Engineer: The target is a TNase-like domain-containing protein from Rhizobium: MEVVSRSVNATFCENKACEPVSVRIRTGDTFIMYRWGDHREPVRIANIDAPHTHANCIGERVNAQRAVDRLARYLNRATFTMARLHTDQAGTIAFVSINNRDLGDILSRDRVVRPWEPRHHSWCSGR

The starting nanobody, numbered sequentially along its chain, is: QVQLQESGGGLVQAGGSLRLSCAASGNTYSTKNMGWYRQAPGKEREFVAAIFSGGSTLYADSVKGRFTISRDNAKNTVYLQMNSLKPEDTAVYYCASLFNDYWGQGTQVTVSS

Here is the predicted structure of the unmutated complex.
């Protein structure tokens, strides 16, 4: 089983300005935002850890697909903002908000991702 | 509204230690995820450390192993223990509410050689 990425259209707002963006969902905690002027901004949602899409165990890959689909559902046609925590070589680390609600918290309550920890815990042990 | 008040800054010799405190008052939803930033003269503000609502911590590479972020939920206070200080750590240190973008006024840390 290979995990299928999703693309959605959304509105990104920052500094009292909004722009249409297309968003490619990479994992349940990462996406690429395609902004005006051909700017690509990779984003990792700071407070969650999603199942890995290339995990060796099939149970984690199945859960990775569920997380990708759920993140896509929430972002599709949504208006979202970011609270930028940090930028590293892989991109922006940020909290994501839809209607002033923390999307990372919503995804964790949906049990499609876990709260972020320094070490990734496998999804194949049934938890 | 959230108010953040830093304390514990000062002058210290290289190799020394300081503990910064950040007392938060106001909406507890806004203080679930907290962090420390710093800004040296003429430089951009940079990330130092974060503590998430679940207790997990994240550090900038430049401070890993030397700095420790912690919190006391009963006191609604976040700490930054800074050990093995270097002159490069000289900066104004800011406490921040990460999700809601509230900031303290800052506390000066100066590390002399």
């Amino acid at each position: 089983m290979e995990v299928v990425s999703r693309s959605v259209n959304a509105t990104f707002c920052e500094n009292k300005a909004c722009e249409p963006v297309s968003v490619r969902i990479r994992t349940g905690d990462t996406f690429i935002m395609y902004r005006w002027g051909d700017h690509r901004e990779p984003v990792r949602i700071a407070n969650i850890d999603a199942p890995h899409t290339h995990a060796n165990c099939i149970g984690e890959r199945v859960n990775a697909q569920r997380a990708v689909d759920r993140l896509a559902r929430y972002l599709n046609r949504a208006t979202f903002t970011m609270a930028r925590l940090h930028t590293d070589q892989a991109g922006t680390i940020a909290f994501v908000s839809i209607n002033n609600r923390d999307l990372g918290d919503i995804l964790s309550r949906d049990r499609v991702v876990r709260p972020w920890e320094p070490r990734h815990h496998s999804w194949c042990s049934g938890r | 509204q959230v108010q953040l008040q830093e304390s514990g800054g000062g002058l210290v010799q290289a190799g020394g230690s300081l503990r910064l405190s950040c007392a938060a008052s106001g909406n507890t939803y806004s203080t679930k995820n907290m962090g420390w930033y710093r800004q040296a003269p003429g430089k951009e503000r940079e990330f130092v450390a974060a503590i998430f609502s679940g207790g997990s911590t994240l550090y900038a590479d430049s401070v890993k192993g030397r700095f420790t972020i912690s919190r006391d939920n009963a006191k609604n206070t976040v700490y930054l223990q800074m050990n093995s200080l270097k002159p490069e750590d000289t900066a104004v240190y800011y406490c921040a509410s990460l999700f809601n973008d509230y900031w303290g006024q800052g506390t000066q840390v100066t590390v002399s050689s």

Analyst: All structures and outcomes here are computed predictions of the binding interface, not measurements.

Engineer: Would N to L at binder position 33 be worth keeping for predicted binding?

Analyst: No, predicted binding declines sharply. In CDR1, N33 rests against the target's F95. Leucine might seem a natural partner for that ring, but the mutant has no reliable pose, so the reason is unclear. The starting design remains the reference.

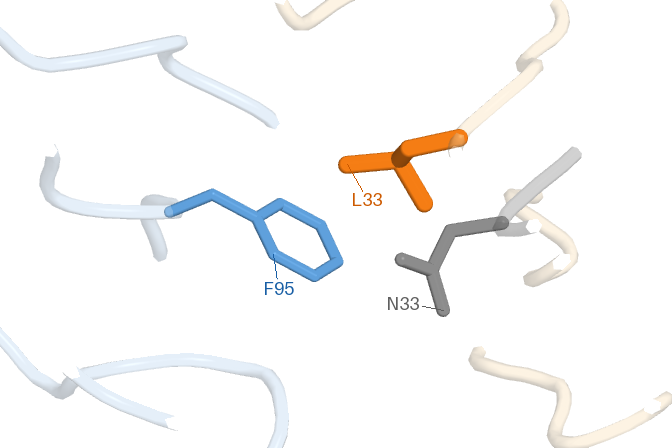
N to L at binder position 33 beside target F95, with the old side chain gray, the new one orange and target residues blue. In every panel, a dashed line is a polar contact in that particular model; the discussion ignores those that don't recur across predictions.

Engineer: Is modelled binding diminished with F to L at position 52 plus L to R at 98?

Analyst: Yes, it is predicted to be greatly diminished. F52, in CDR2, lies against target A46, N47, L85, F95 and W116, while L98, in CDR3, meets target L85 and F95. Losing a ring or bringing charge to this greasy patch could each hurt, but no dependable pose emerges to tell them apart.

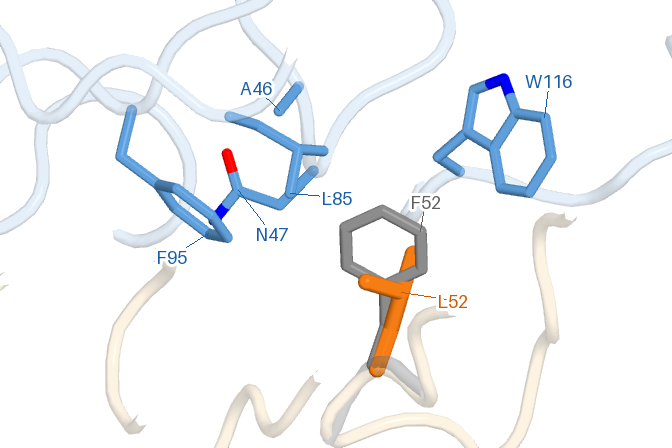
F to L at position 52, laid onto the reference pose, with target A46, N47, L85, F95 and W116.

Engineer: With F to T at 52 and L to F at 98, is the binder predicted to become less sticky?

Analyst: Yes, plainly less sticky in the model. The small threonine keeps target N47 and F95 but loses A46, L85 and W116. F98 retains leucine's partners and adds target A83. Elsewhere, binder N33 hydrogen-bonds to target D102, binder A50 meets target F95, and binder Y37 moves its hydrogen bond from the target's L85 backbone to that of R84. These gains may not repay the lost coverage.

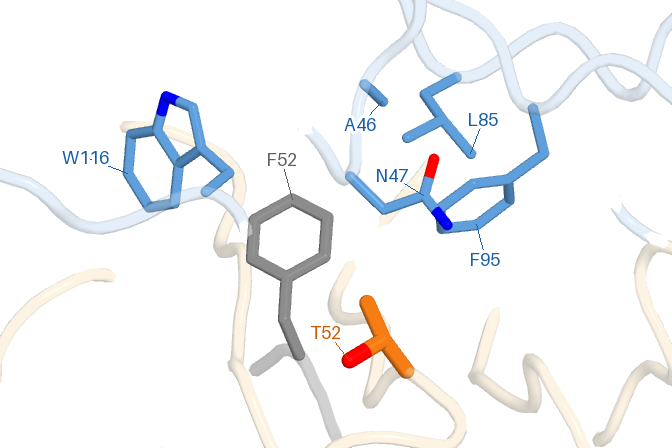
F to T at position 52, with target A46, N47, L85, F95 and W116.

Engineer: Is F to L at 52 with F to I at 99 expected to increase affinity?

Analyst: No; a large decrease is expected. L52 reaches only target N47 and F95. In CDR3, F99 lies against target F95, S97 and D102, whereas isoleucine loses F95, keeps D102 and makes a backbone hydrogen bond to S97. Binder S56 also loses its bond to the target's W116 backbone. Branched side chains seem to cover this surface less well than rings, though neither substitution can be blamed alone.

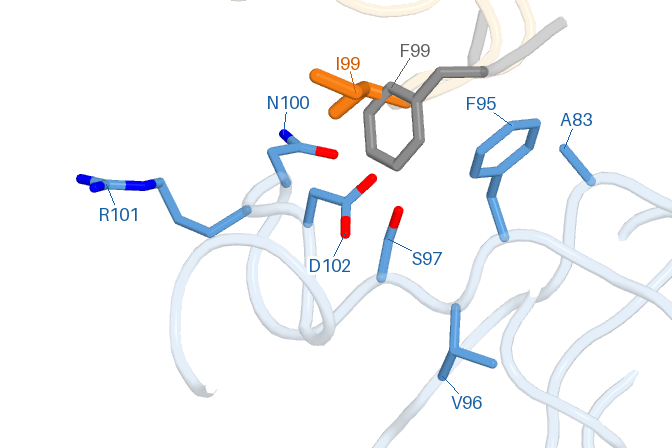
F to I at position 99, with target residues including F95, S97 and D102.

Engineer: Does predicted binding survive L to F at 98 by itself?

Analyst: No, it weakens severely in the prediction. Leucine's fit against target L85 and F95 gives way to an uncertain pose. The same substitution fared less badly alongside T52, so perhaps the ring crowds the patch when binder F52 is present.

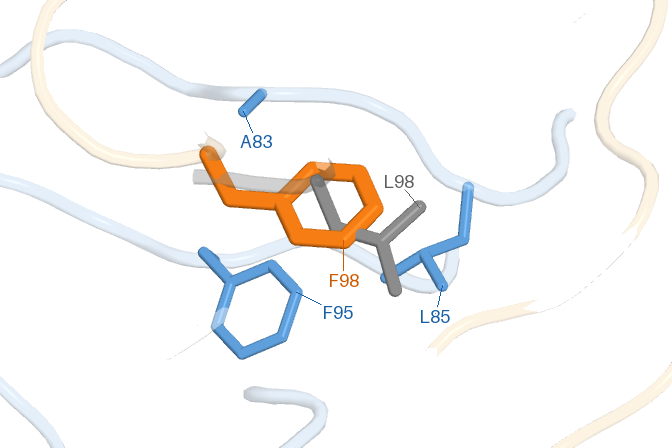
L to F at position 98, with target A83, L85 and F95.

Engineer: State how L to K at 98 alters the modelled interaction.

Analyst: The predicted interaction is heavily diminished, and the binder cannot be placed reliably. Burying a charge beside target L85 and F95 is probably costly, though the phenylalanine result shows that being nonpolar is not enough here.

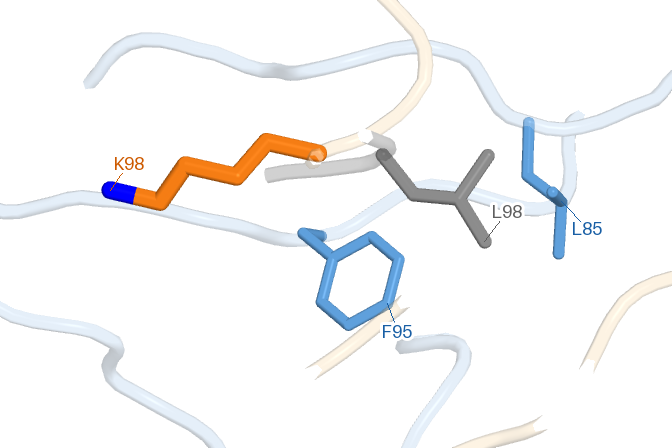
L to K at position 98, laid onto the reference pose, with target L85 and F95.

Engineer: If F to W at 52 were adopted, would predicted binding benefit?

Analyst: No, computed binding declines steeply, with no trustworthy pose. Tryptophan stays aromatic but may be too bulky for phenylalanine's place among target L85, F95 and W116. The reference is still the starting design.

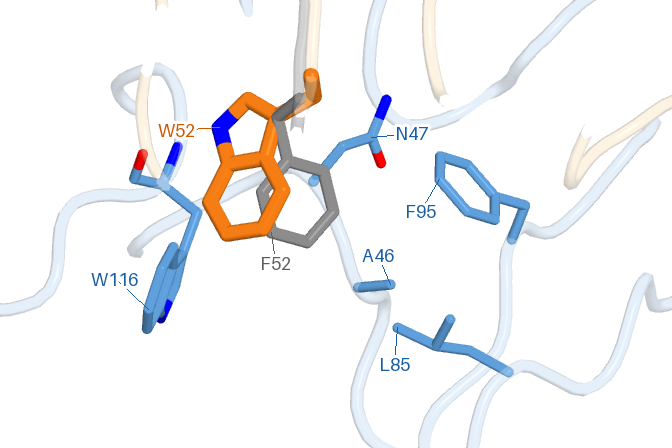
F to W at position 52, laid onto the reference pose, with target A46, N47, L85, F95 and W116.

Engineer: Is modelled binding diminished by Y to D at 29?

Analyst: No; it is plainly enhanced in the prediction, and this mutant becomes the reference. Y29, in CDR1, only grazes target D102, and aspartate makes no consistent target contact. The contacts do not explain the gain.

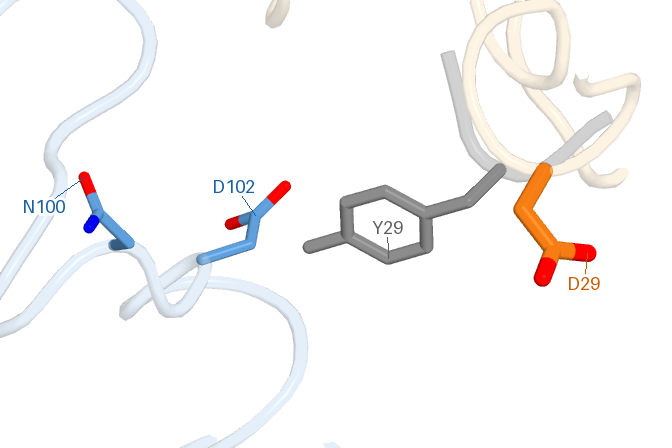
Y to D at position 29, with target N100 and D102.

Engineer: With D to S at 29, is the binder expected to be less sticky?

Analyst: No, it is predicted to be about equally sticky. Neither residue engages the target steadily. That suggests the earlier gain owes more to removing tyrosine than to adding negative charge. The reference keeps D29.

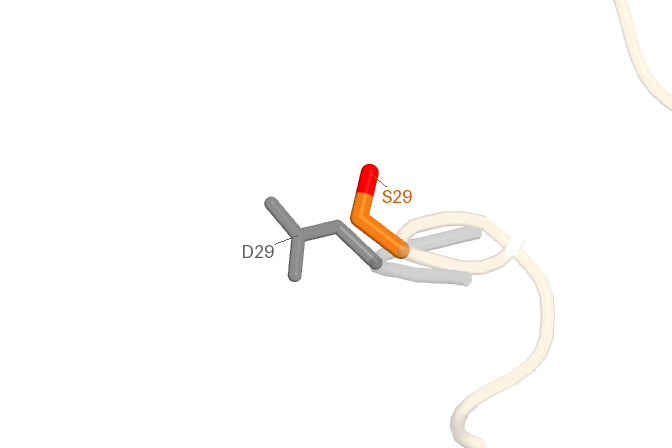
D to S at position 29, with no target residue close enough to be drawn.

Engineer: Is L to I at 58 with F to M at 99 expected to raise affinity?

Analyst: No; a large drop is expected. L58, in CDR2, leans on target W116, and F99 covers target F95, S97 and D102. Both replacements are nonpolar, but one branches nearer the backbone and the other trades a flat ring for a flexible chain. Shape may matter, although the pose is too uncertain to show how.

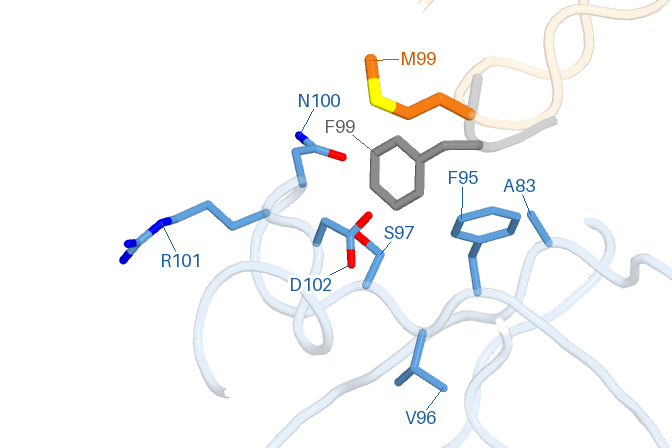
F to M at position 99, laid onto the reference pose, with target residues including F95, S97 and D102.

Engineer: Does modelled binding survive F to Y at 52 and L to M at 98 intact?

Analyst: No, it is predicted to weaken greatly, leaving no credible pose. Both original residues meet target L85 and F95. An added hydroxyl or a longer, unbranched chain could disturb that fit, but their effects cannot be separated.

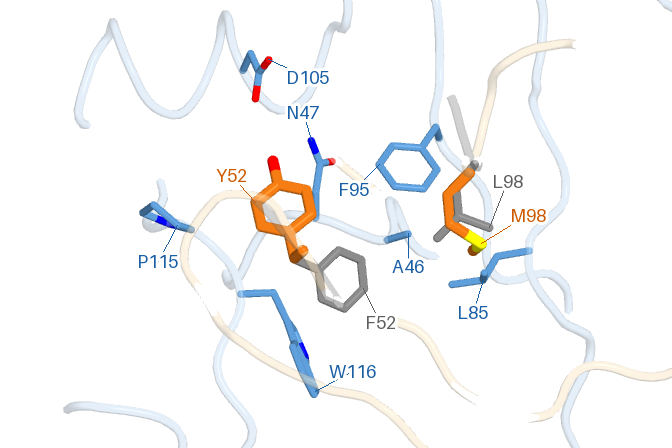
F to Y at 52 and L to M at 98, laid onto the reference pose, with target residues including L85, F95 and W116.

Engineer: State how N to D at 33 with F to Y at 99 alters the predicted interaction.

Analyst: It is strongly diminished in the model, with no settled pose. Both positions border target F95, and both become more polar. Aspartate might also be repelled by target D102 nearby, but that is conjecture.

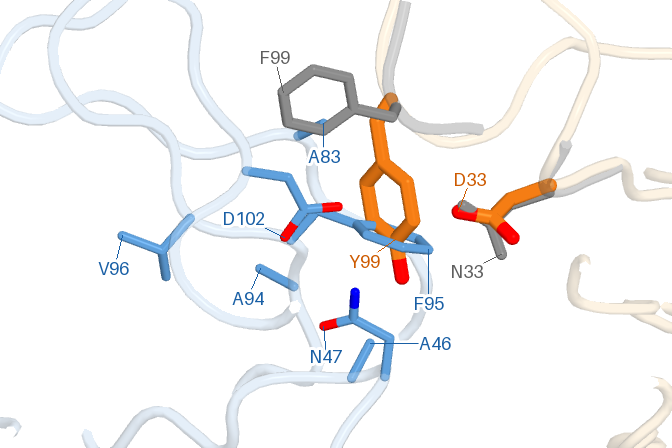
F to Y at 99 and N to D at 33, laid onto the reference pose, with target residues including F95 and D102.

Engineer: Would S to G at 30 with L to Y at 58 be worth keeping for predicted binding?

Analyst: Yes, predicted binding improves greatly, making this the new reference. Where L58 meets only target W116, tyrosine spreads across target A46, N47, L85, F95 and W116. S30, in CDR1, has no steady contact, and glycine just brushes target N100.

The pose shifts too. Binder D29 uses its backbone to hydrogen-bond to target N100, and binder N33 leaves target F95 to bond with the N100 backbone. Binder Y37 switches from the target's L85 backbone to that of R84, and binder F47 loses target H86. The broad ring plausibly suits the hydrophobic patch, and glycine may let the loop adjust, but the credit belongs to the pair.

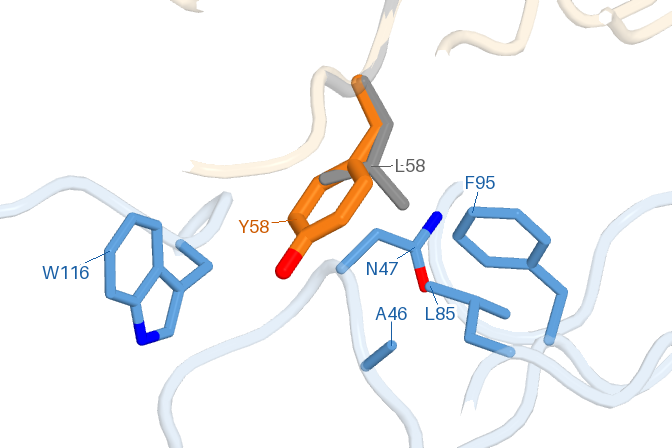
L to Y at position 58, with the old binder laid onto the new pose beside target A46, N47, L85, F95 and W116.

Engineer: Is modelled binding diminished with A to P at 50 and Y to I at 58?

Analyst: Yes, drastically in the prediction, and the pose becomes unreliable. A50, in CDR2, touches target F95, and proline could distort the backbone there. Isoleucine, meanwhile, probably cannot match tyrosine's reach. Either could be responsible.

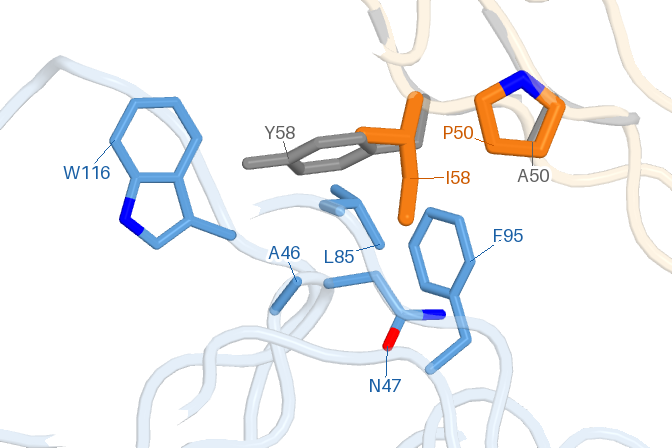
Y to I at 58 and A to P at 50, laid onto the reference pose, with target A46, N47, L85, F95 and W116.

Engineer: With S to L at 56 and Y to I at 58, is the binder predicted to be less sticky?

Analyst: Yes, far less sticky in the model, with no convincing pose. In the reference, S56 in CDR2 hydrogen-bonds to target D105, which a leucine side chain cannot do. Both of these latest mutants lose Y58, hinting that it matters, though neither isolates it.

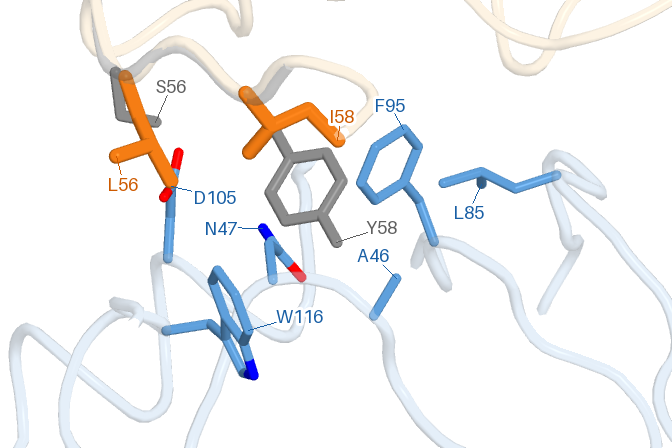
Y to I at 58 and S to L at 56, laid onto the reference pose, with target residues including F95, D105 and W116.

Engineer: Is L to Y at 98 with D to N at 101 expected to increase affinity?

Analyst: No; a large decrease is expected. L98 now touches target A83, and tyrosine adds target F95. Position 101, also in CDR3, swaps a glancing contact with target N15 for one with N100. The pose shifts: binder N33 gains target F95 and D102, but binder D29 and N33 lose their hydrogen bonds to target N100, and binder F47 loses target F95. Extra bulk at 98 may force this rearrangement, although N101 could contribute.

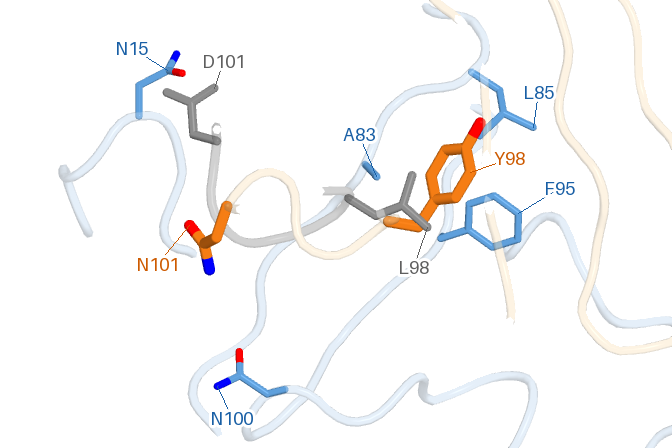
L to Y at 98 and D to N at 101, with target N15, A83, L85, F95 and N100.

Engineer: Which design is best overall?

Analyst: The one with Y to D at 29, S to G at 30 and L to Y at 58. It has a confidently modelled interface and is predicted to bind far better than the start: QVQLQESGGGLVQAGGSLRLSCAASGNTDGTKNMGWYRQAPGKEREFVAAIFSGGSTYYADSVKGRFTISRDNAKNTVYLQMNSLKPEDTAVYYCASLFNDYWGQGTQVTVSS

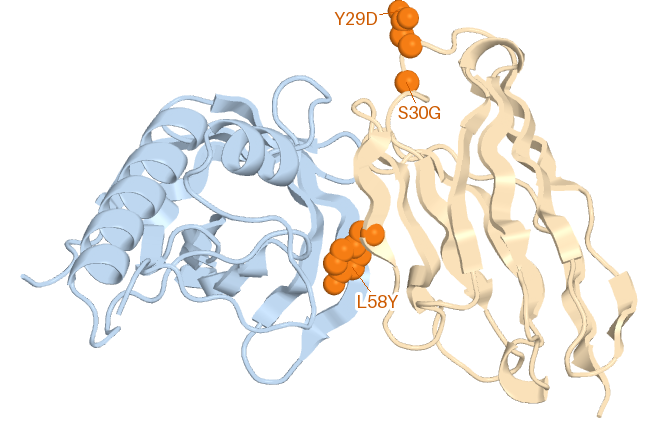
The whole final complex, with the target pale blue, the binder pale orange and side chains that differ from the start as orange spheres.

Engineer: What does this target want from a binder?

Analyst: The predictions favor close-fitting, largely aromatic cover around target F95. Binder Y58 spans the patch out to target W116, F52 meets target F95 and D102, and F99 lies along target M82, A83, F95, V96 and S97. Framework F47, small A50 and L98 complete the nonpolar surface.

Around it, they favor hydrogen bonds: binder N33 and the D29 backbone to target N100, binder Y37 to the target's R84 backbone, and binder S56 to target D105. Position 29 does better small and polar, and glycine at 30 accompanies Y58 in the best design.

The predictions argue against leucine at 33, tryptophan at 52, and charge or a ring at 98. Every mutant replacing F52, L98, F99 or Y58 also fares worse, though often alongside another substitution, so even conservative swaps there look risky.